The target is a protein from Pseudomonadota that contains a pyridoxamine 5'-phosphate oxidase N-terminal domain. Its binding site combines a helical face (P33, T36, K37, A40, L41), a loop and strand running from P65 to A73, and a patch around E126, R129 and F130.

Target sequence: MTKTKLPARPEQLSHYPDTSPRSLAKELTALDPHCTKFIALAPFCVLASADTDACPDLSPRGGAPGFATVIDANTILLPDRPGNNRLDNLGNLARNPKIALIFMIPGVNETLRIKGRVSLVTDPAELARFAEQGTAPRSMLRITIDRVFLHCAKALMRSKLWQPDAIVDRSVLPTMGKMIKDQTNAPEPAETQDAMEKRYRDAL

The starting design is a 79-residue minibinder that meets this site with two helices and a trailing loop.

Starting sequence: SRRFQLGVLLLRPEIKQELEARLARLRAKGGRSRSDERQIRVTERLLESIAAQTARLRRYMAAHPNDPDDGPDPFAALR

Modelled complex:
Amino acid sequence: MTKTKLPARPEQLSHYPDTSPRSLAKELTALDPHCTKFIALAPFCVLASADTDACPDLSPRGGAPGFATVIDANTILLPDRPGNNRLDNLGNLARNPKIALIFMIPGVNETLRIKGRVSLVTDPAELARFAEQGTAPRSMLRITIDRVFLHCAKALMRSKLWQPDAIVDRSVLPTMGKMIKDQTNAPEPAETQDAMEKRYRDAL
Amino acid sequence: SRRFQLGVLLLRPEIKQELEARLARLRAKGGRSRSDERQIRVTERLLESIAAQTARLRRYMAAHPNDPDDGPDPFAALR
Repeated sequence: MTKTKLPARPEQLSHYPDTSPRSLAKELTALDPHCTKFIALAPFCVLASADTDACPDLSPRGGAPGFATVIDANTILLPDRPGNNRLDNLGNLARNPKIALIFMIPGVNETLRIKGRVSLVTDPAELARFAEQGTAPRSMLRITIDRVFLHCAKALMRSKLWQPDAIVDRSVLPTMGKMIKDQTNAPEPAETQDAMEKRYRDAL
Repeated sequence: SRRFQLGVLLLRPEIKQELEARLARLRAKGGRSRSDERQIRVTERLLESIAAQTARLRRYMAAHPNDPDDGPDPFAALR
């Protein structure tokens, strides 16, 4: 998109039809039973955050289905496990608690989108209640929901994201180690894909 | 609110019952396809996840016994 925060000029939107009721997403101000069930079945979401002065950041989050726990109609607890961009996300949230989430279920073309605010949970007693395989998360994000809606994502339908024939062999891209070496000009030999993936599996 | 938390916990048994029925239908099929076998495994993993979620919610509710019942029951129409 060539324009981000600028107001849309009338000519840039002049070719759009008037919004129909079917084009409007139905936004709720609290979870209903359908959205709660969606979260209970979801193994994955993306968290969007932004500093007040910086570009937004995206952080994928996941686990077993229902890794995000609904504790009331406006509150979700989301474990914060180590990841590629974890520190960037936490820094953004310290300065601006506004966030968005998109939950996905493989095989389901609807998504659940949330706008809200976040605070950090570090109390060990609270964290212990959310242990997986005997290990508590190092922290949790408490998400306060301001808006939520289920959305049939035409992008998922068009991309056929969940269809088996859309799944490629990993070798269509170079190994991550080669890509990193090329990007950084590091003199050390590139880490193999197998070694990198073993290291990540061992850190799960 | 406590009333909503109870509704969320009660929803877990309904999900469990639906998944158990699906699993029973899949297991009773003659001539199961590779896709059917995959759906059996997926359904079993979902049941495990629902059990874990229920245990987490029970621990949370036990730690917060004094939450006031301060809102309408969002699940009243389901009862």

All structures here are predicted, and every verdict on binding is computed from their interfaces rather than measured. Each mutant is compared with the parent sequence, the best design up to that point. Changed residues always belong to the binder.

## Mutant 1: positions 5, 32 and 63

The changes are Q5->R, R32->P and A63->G. Q5 hydrogen-bonds to the backbone of target I71, R32 has no lasting target contact, and A63 rests against target R129.

Predicted affinity rises, and this mutant becomes the parent sequence. R5 keeps the hydrogen bond, P32 stays off the target, and G63 only grazes R129. Binder R56 and F75 gain contacts with target T69 and D32, respectively. Placing a positive charge near target D72 may help, but no change can be credited alone.

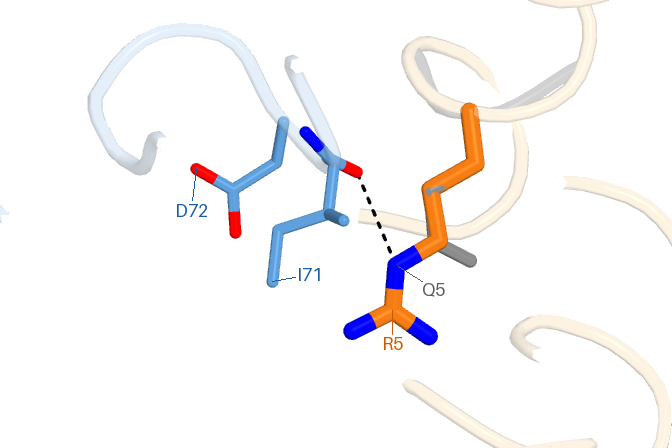
Q5->R near target I71 and D72, with the old side chain gray, the new one orange and target residues blue. These views use one predicted model apiece and draw its polar contacts as dashes; a bond that most other predictions lack is treated as absent in the text.

## Mutant 2: positions 4 and 53

This mutant combines F4->K and Q53->N. F4 lies against target V70, D72 and A73, while Q53 hydrogen-bonds to the backbone of target A40 and P65.

Predicted affinity falls sharply. K4 only brushes D72, and N53 bonds to target P65 and G66 but no longer reaches A40. Losing the ring and shortening the amide side chain probably both cost something.

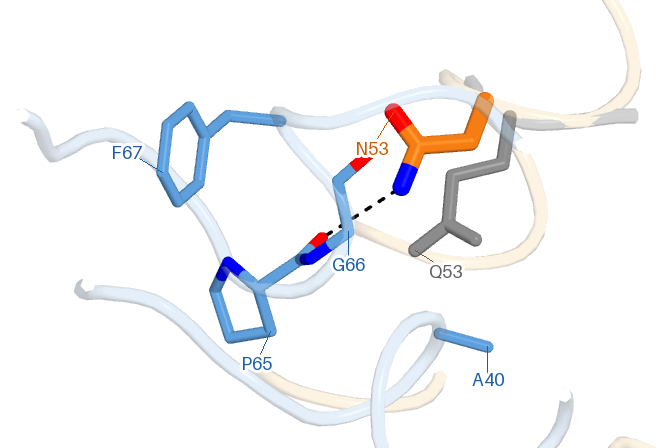
Q53->N with target A40, P65, G66 and F67.

## Mutant 3: positions 5, 11, 57 and 63

Here the changes are R5->L, L11->V, L57->V and G63->A. R5 bonds to the target's I71 backbone, L11 covers its T36 and K37, L57 contacts its T69, and G63 skims its R129.

The result is a large fall in predicted affinity. L5 touches I71 without the bond, and A63 regains R129. V11 loses its contacts and V57 makes only faint ones, suggesting that the shorter side chains together leave the interface loosely filled.

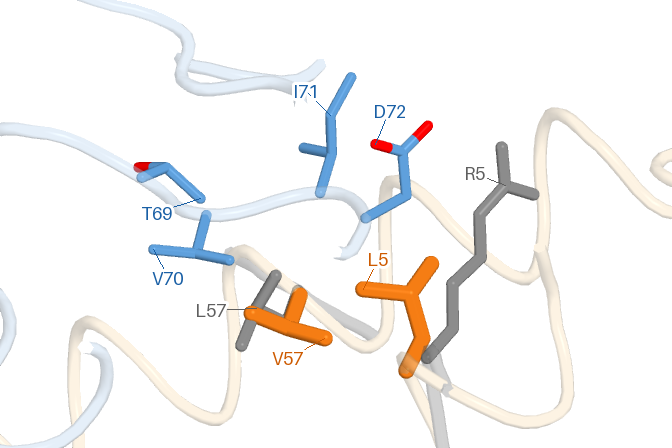
R5->L and L57->V along target T69, V70, I71 and D72.

## Mutant 4: positions 57 and 59

L57->M alters a contact with target T69, and R59->I replaces an arginine that hydrogen-bonds to the backbone of target R129 and A131.

Predicted affinity falls. M57 moves over to target I71, and I59 still lies against R129. An isoleucine side chain cannot donate hydrogen bonds, which may account for the decline.

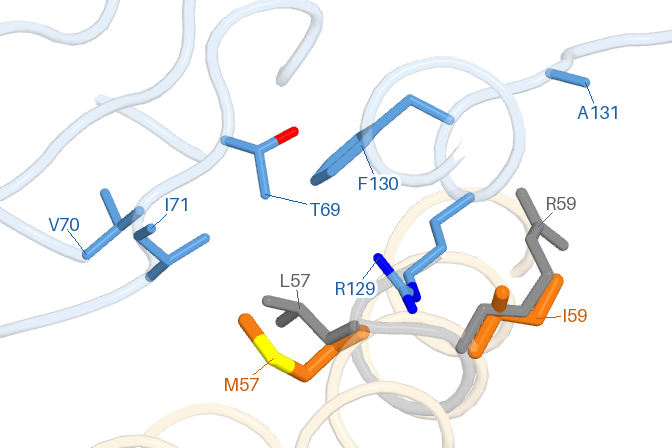
R59->I and L57->M with target T69, V70, I71, R129, F130 and A131.

## Mutant 5: positions 11 and 60

The pair is L11->Q and Y60->V. L11 sits on target T36 and K37, and Y60 spans target I71, L77 and F130.

The binder repositions, and its predicted affinity drops. Q11 touches target P33 instead, V60 keeps only F130, and binder F4 loses its hold on the target strand. Valine is probably too small for the hydrophobic patch, and glutamine may be too polar for the helical face.

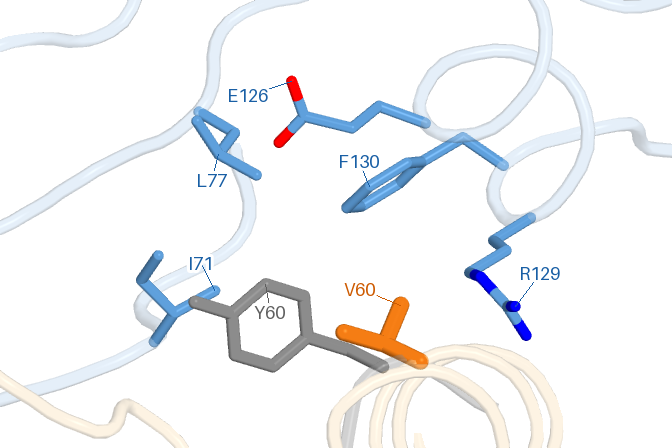
Y60->V with target I71, L77, E126, R129 and F130.

## Mutant 6: positions 5, 53 and 57

R5->L, Q53->N and L57->N come together. In the parent sequence, R5 bonds to the backbone of target I71, Q53 to that of A40 and P65, and L57 leans on target T69.

Predicted affinity falls steeply, and the binder cannot be placed reliably enough to read its contacts. Q53->N is shared with mutant 2, which makes it a suspect without proving it responsible.

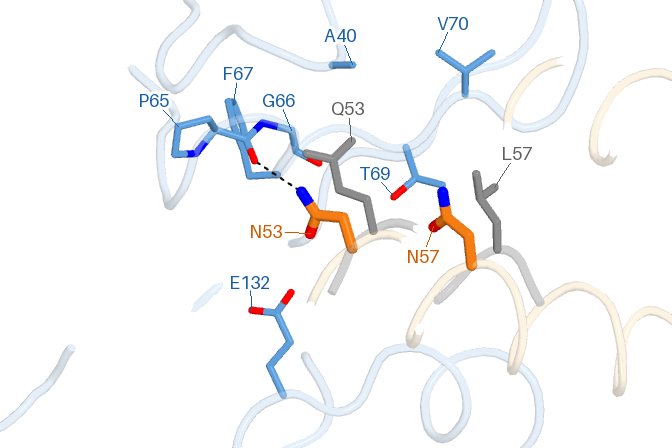
Q53->N and L57->N near target A40, P65, G66, F67, T69 and V70.

## Mutant 7: positions 11 and 12

L11->V shortens the side chain on target T36 and K37, while R12->H replaces one that merely skims target T36 and A40.

Predicted affinity holds about level, and the parent sequence stays. V11 contacts target P33, T36 and K37, and H12 grazes A40. Valine can evidently serve here, so it is unlikely to explain mutant 3 by itself.

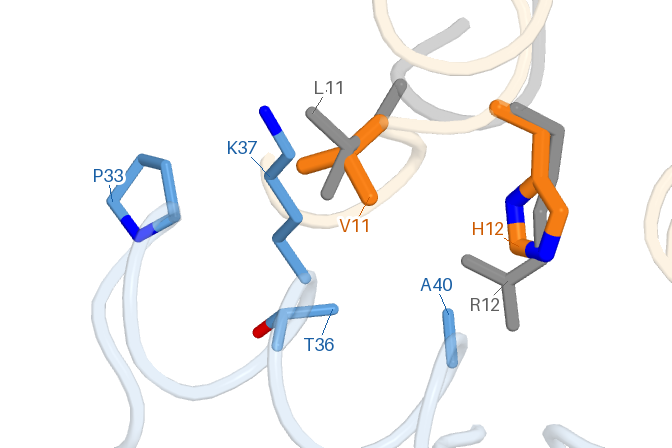
L11->V and R12->H against target P33, T36, K37 and A40.

## Mutant 8: positions 46 and 74

The changes are L46->S and P74->R. L46 rests on target P65, and P74, in the binder's trailing loop, lightly touches target P33.

A large fall in predicted affinity follows. S46 hardly reaches P65, and R74 makes only glancing contacts with target A30, L31, P33 and A73. The likely costs are lost nonpolar contact and a floppier loop without its proline.

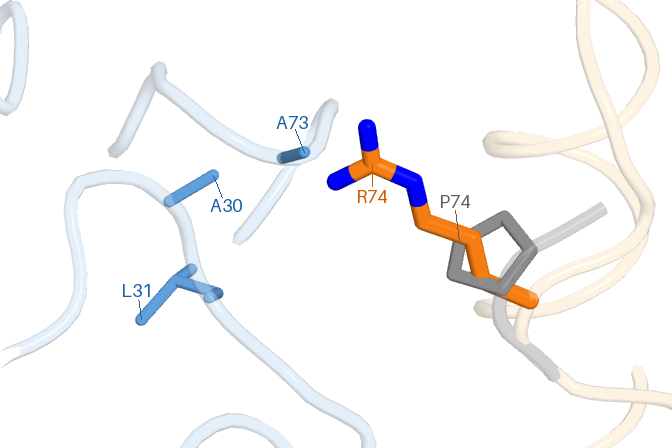
P74->R near target A30, L31 and A73.

## Mutant 9: positions 11, 46, 49 and 56

This mutant carries L11->T, L46->F, S49->N and R56->E. L11 contacts target T36 and K37, while L46 and S49 meet target P65. R56 hydrogen-bonds to target G66 and T69, lies against F130 and forms a salt bridge with E132.

Predicted affinity falls a long way, and no dependable binding arrangement emerges. Reversing the charge beside target E132 is a plausible cause, though the other changes may contribute.

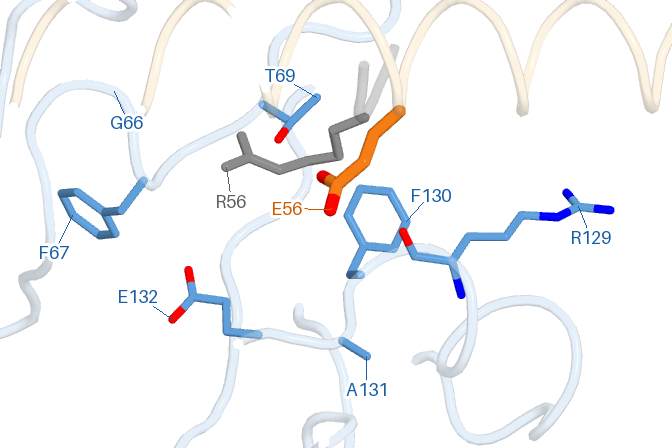
R56->E among target G66, T69, R129, F130 and E132.

## Mutant 10: positions 5 and 78

R5->L replaces the hydrogen-bond donor to target I71, and L78->R changes a loop residue resting on target P33.

Predicted affinity is essentially unchanged, so neither is kept. L5 lies against I71, and R78 still meets P33. Nonpolar contact may offset the lost bond, suggesting that R5->L alone does not explain mutants 3 and 6.

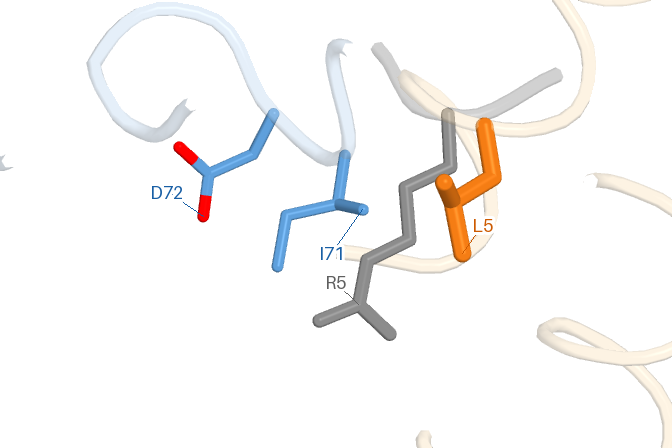
R5->L beside target I71 and D72.

## Mutant 11: positions 13 and 71

The changes are P13->A in the first helix and G71->Q in the trailing loop. Neither old residue keeps contact with the target.

Predicted affinity rises, giving a new parent sequence. Binder Q71 touches target D72 and bonds to the backbone of A73. Target D72 also gains a salt bridge from binder R5 and a hydrogen bond from the backbone of binder S1. A13 stays off the target, but removing a proline may steady the helix.

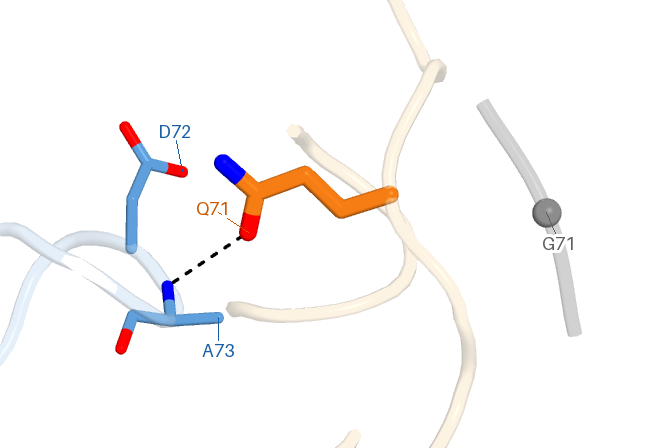
G71->Q near target D72 and A73, with the old binder superimposed on the new pose.

## Mutant 12: positions 10, 11, 17 and 71

L10->M and Q17->A alter residues without lasting target contacts. They come with L11->V, over target T36 and K37, and Q71->D, at target D72 and A73.

This time predicted affinity falls. M10 and A17 remain unengaged, and V11 contacts target P33, T36 and K37. Binder D71 loses contact, and binder S1 and F4 let go of target D72. Repulsion between the aspartates is a reasonable inference.

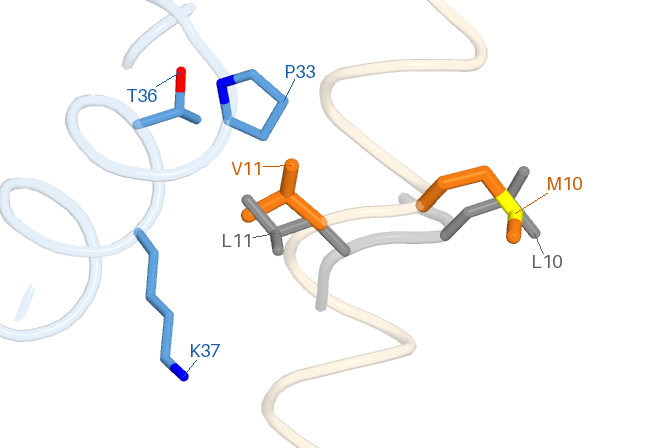
L11->V and L10->M with target P33, T36 and K37.

## Mutant 13: positions 1, 4, 12 and 59

The changes are S1->L, F4->Y, R12->P and R59->P. The S1 backbone bonds to target D72, F4 covers target V70, D72 and A73, R12 is unengaged, and R59 bonds to the backbone of target R129.

Predicted affinity drops heavily as the binder settles differently. L1 and P12 are off the target, Y4 only grazes target P33, and P59 touches R129 without bonding. Binder R5 loses its polar contacts too. A new proline in each helix probably distorts the scaffold, so tyrosine cannot be judged separately.

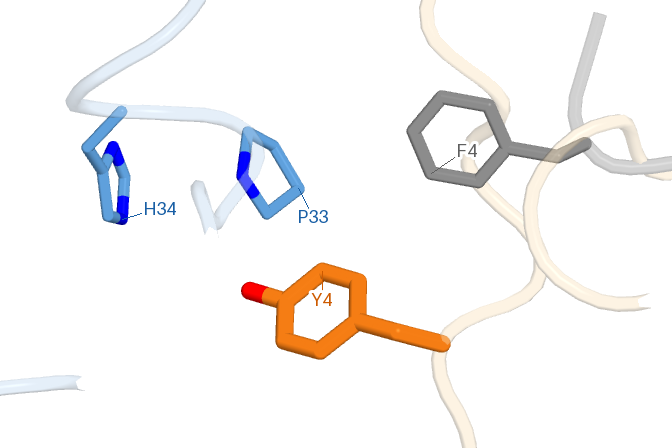
F4->Y near target P33 and H34, with the old binder superimposed on the new pose.

## Mutant 14: positions 11, 12, 14 and 71

This mutant combines L11->F, R12->Y, E14->Q and Q71->G. L11 lies on target T36 and K37, R12 and E14 make no lasting contact, and Q71 engages target D72 and A73.

Predicted affinity rises, and these changes enter the parent sequence. F11 spreads across target P33, T36 and K37, Y12 brushes target A40, and Q14 and G71 stay clear. Binder L46 now reaches target L41, and binder S49 bonds to the target's P65 backbone. The larger ring may fill the helical face better, and binder Q71 appears dispensable in this setting.

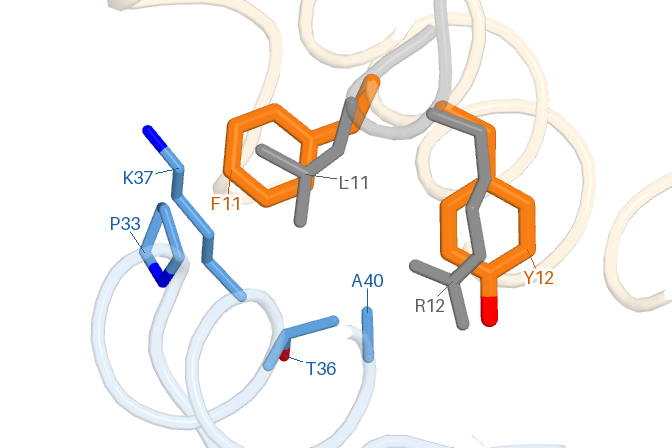
L11->F and R12->Y against target P33, T36, K37 and A40.

## Mutant 15: positions 1, 45 and 57

Here S1->R, R45->M and L57->F are combined. The S1 backbone bonds to target D72, R45 is off the target, and L57 skims target V70 and I71.

Predicted affinity falls markedly. M45 gains target P65 and F57 still only skims the strand, but R1 is unengaged and binder R5 loses its bonds to target I71 and D72. The bulkier R1 or F57 may unseat the start of the first helix.

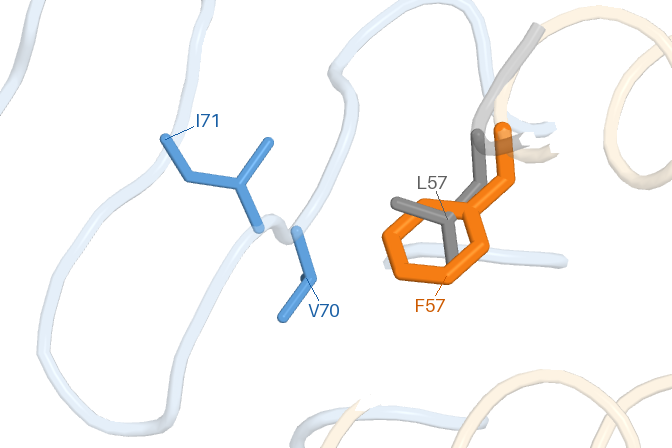
L57->F beside target V70 and I71.

## Mutant 16: positions 5 and 45

R5->I replaces the arginine bonded to target I71 and D72, while R45->K alters a residue away from the target.

Predicted affinity declines. K45 remains unengaged, I5 scarcely meets I71, and binder S1 loses D72. R5 now has a salt bridge to lose, which may explain the contrast with mutant 10, although isoleucine may also fit less well than leucine.

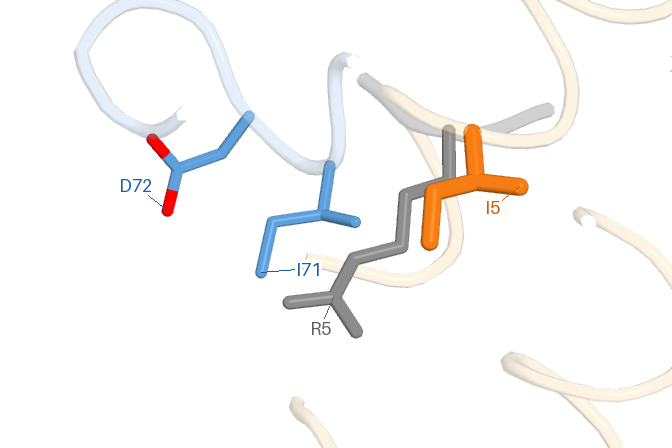
R5->I beside target I71 and D72.

## Mutant 17: positions 59, 60, 63 and 74

The changes are R59->W, Y60->M, G63->D and P74->K. R59 bonds to the backbone of target R129, which G63 grazes. Y60 spans target I71, L77 and F130, and P74 skims target L31 and P33.

The fall in predicted affinity is large, despite a new salt bridge from D63 to R129. W59 touches R129 without bonding, M60 retains only I71, and K74 makes faint contacts. Binder Q53 and R56 also lose their bonds to target P65 and G66, suggesting that the second helix sits less snugly.

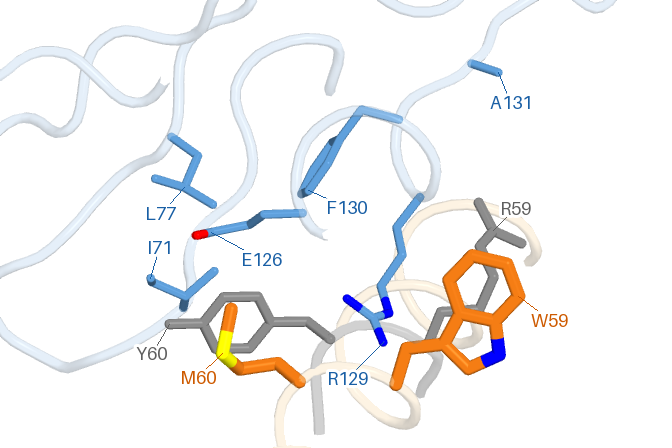
Y60->M and R59->W with target I71, L77, E126, R129, F130 and A131.

## What the predictions favor

Mutant 14 is the best design, with a confidently modelled interface and predicted affinity far above the start. It carries Q5->R, L11->F, R12->Y, P13->A, E14->Q, R32->P and A63->G.

Final sequence: SRRFRLGVLLFYAQIKQELEARLARLRAKGGPSRSDERQIRVTERLLESIAAQTARLRRYMAGHPNDPDDGPDPFAALR

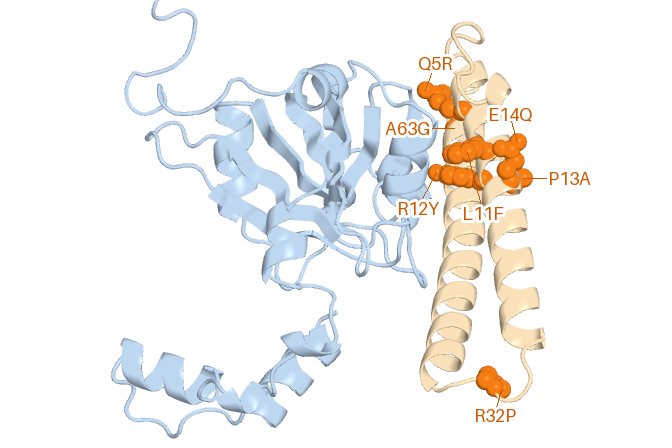
The final complex, with the target pale blue, the binder pale orange and side chains that differ from the start as orange spheres.

Every mutant combines changes, so the lessons for individual positions remain inferences. The predictions favor aromatic binder residues on the target's nonpolar surfaces: F4 at V70 and A73, F11 across P33, T36 and K37, and Y60 over I71, L77 and F130. Binder L46 covers target L41 and P65, and no replacement for binder L57 appears in an improved mutant.

They also favor long polar side chains that reach the target's backbone and acidic groups. Binder R5 engages I71 and D72, Q53 bridges A40 and P65, R56 ties together G66, T69 and E132, and R59 bonds to R129.

The predictions argue against prolines within the binder's helices, acidic residues facing target D72 or E132, smaller side chains at binder positions 46, 53 and 60, and replacing binder S1 or P74. Above all, they favor keeping the existing contacts intact, since a new one does not necessarily repay losses elsewhere.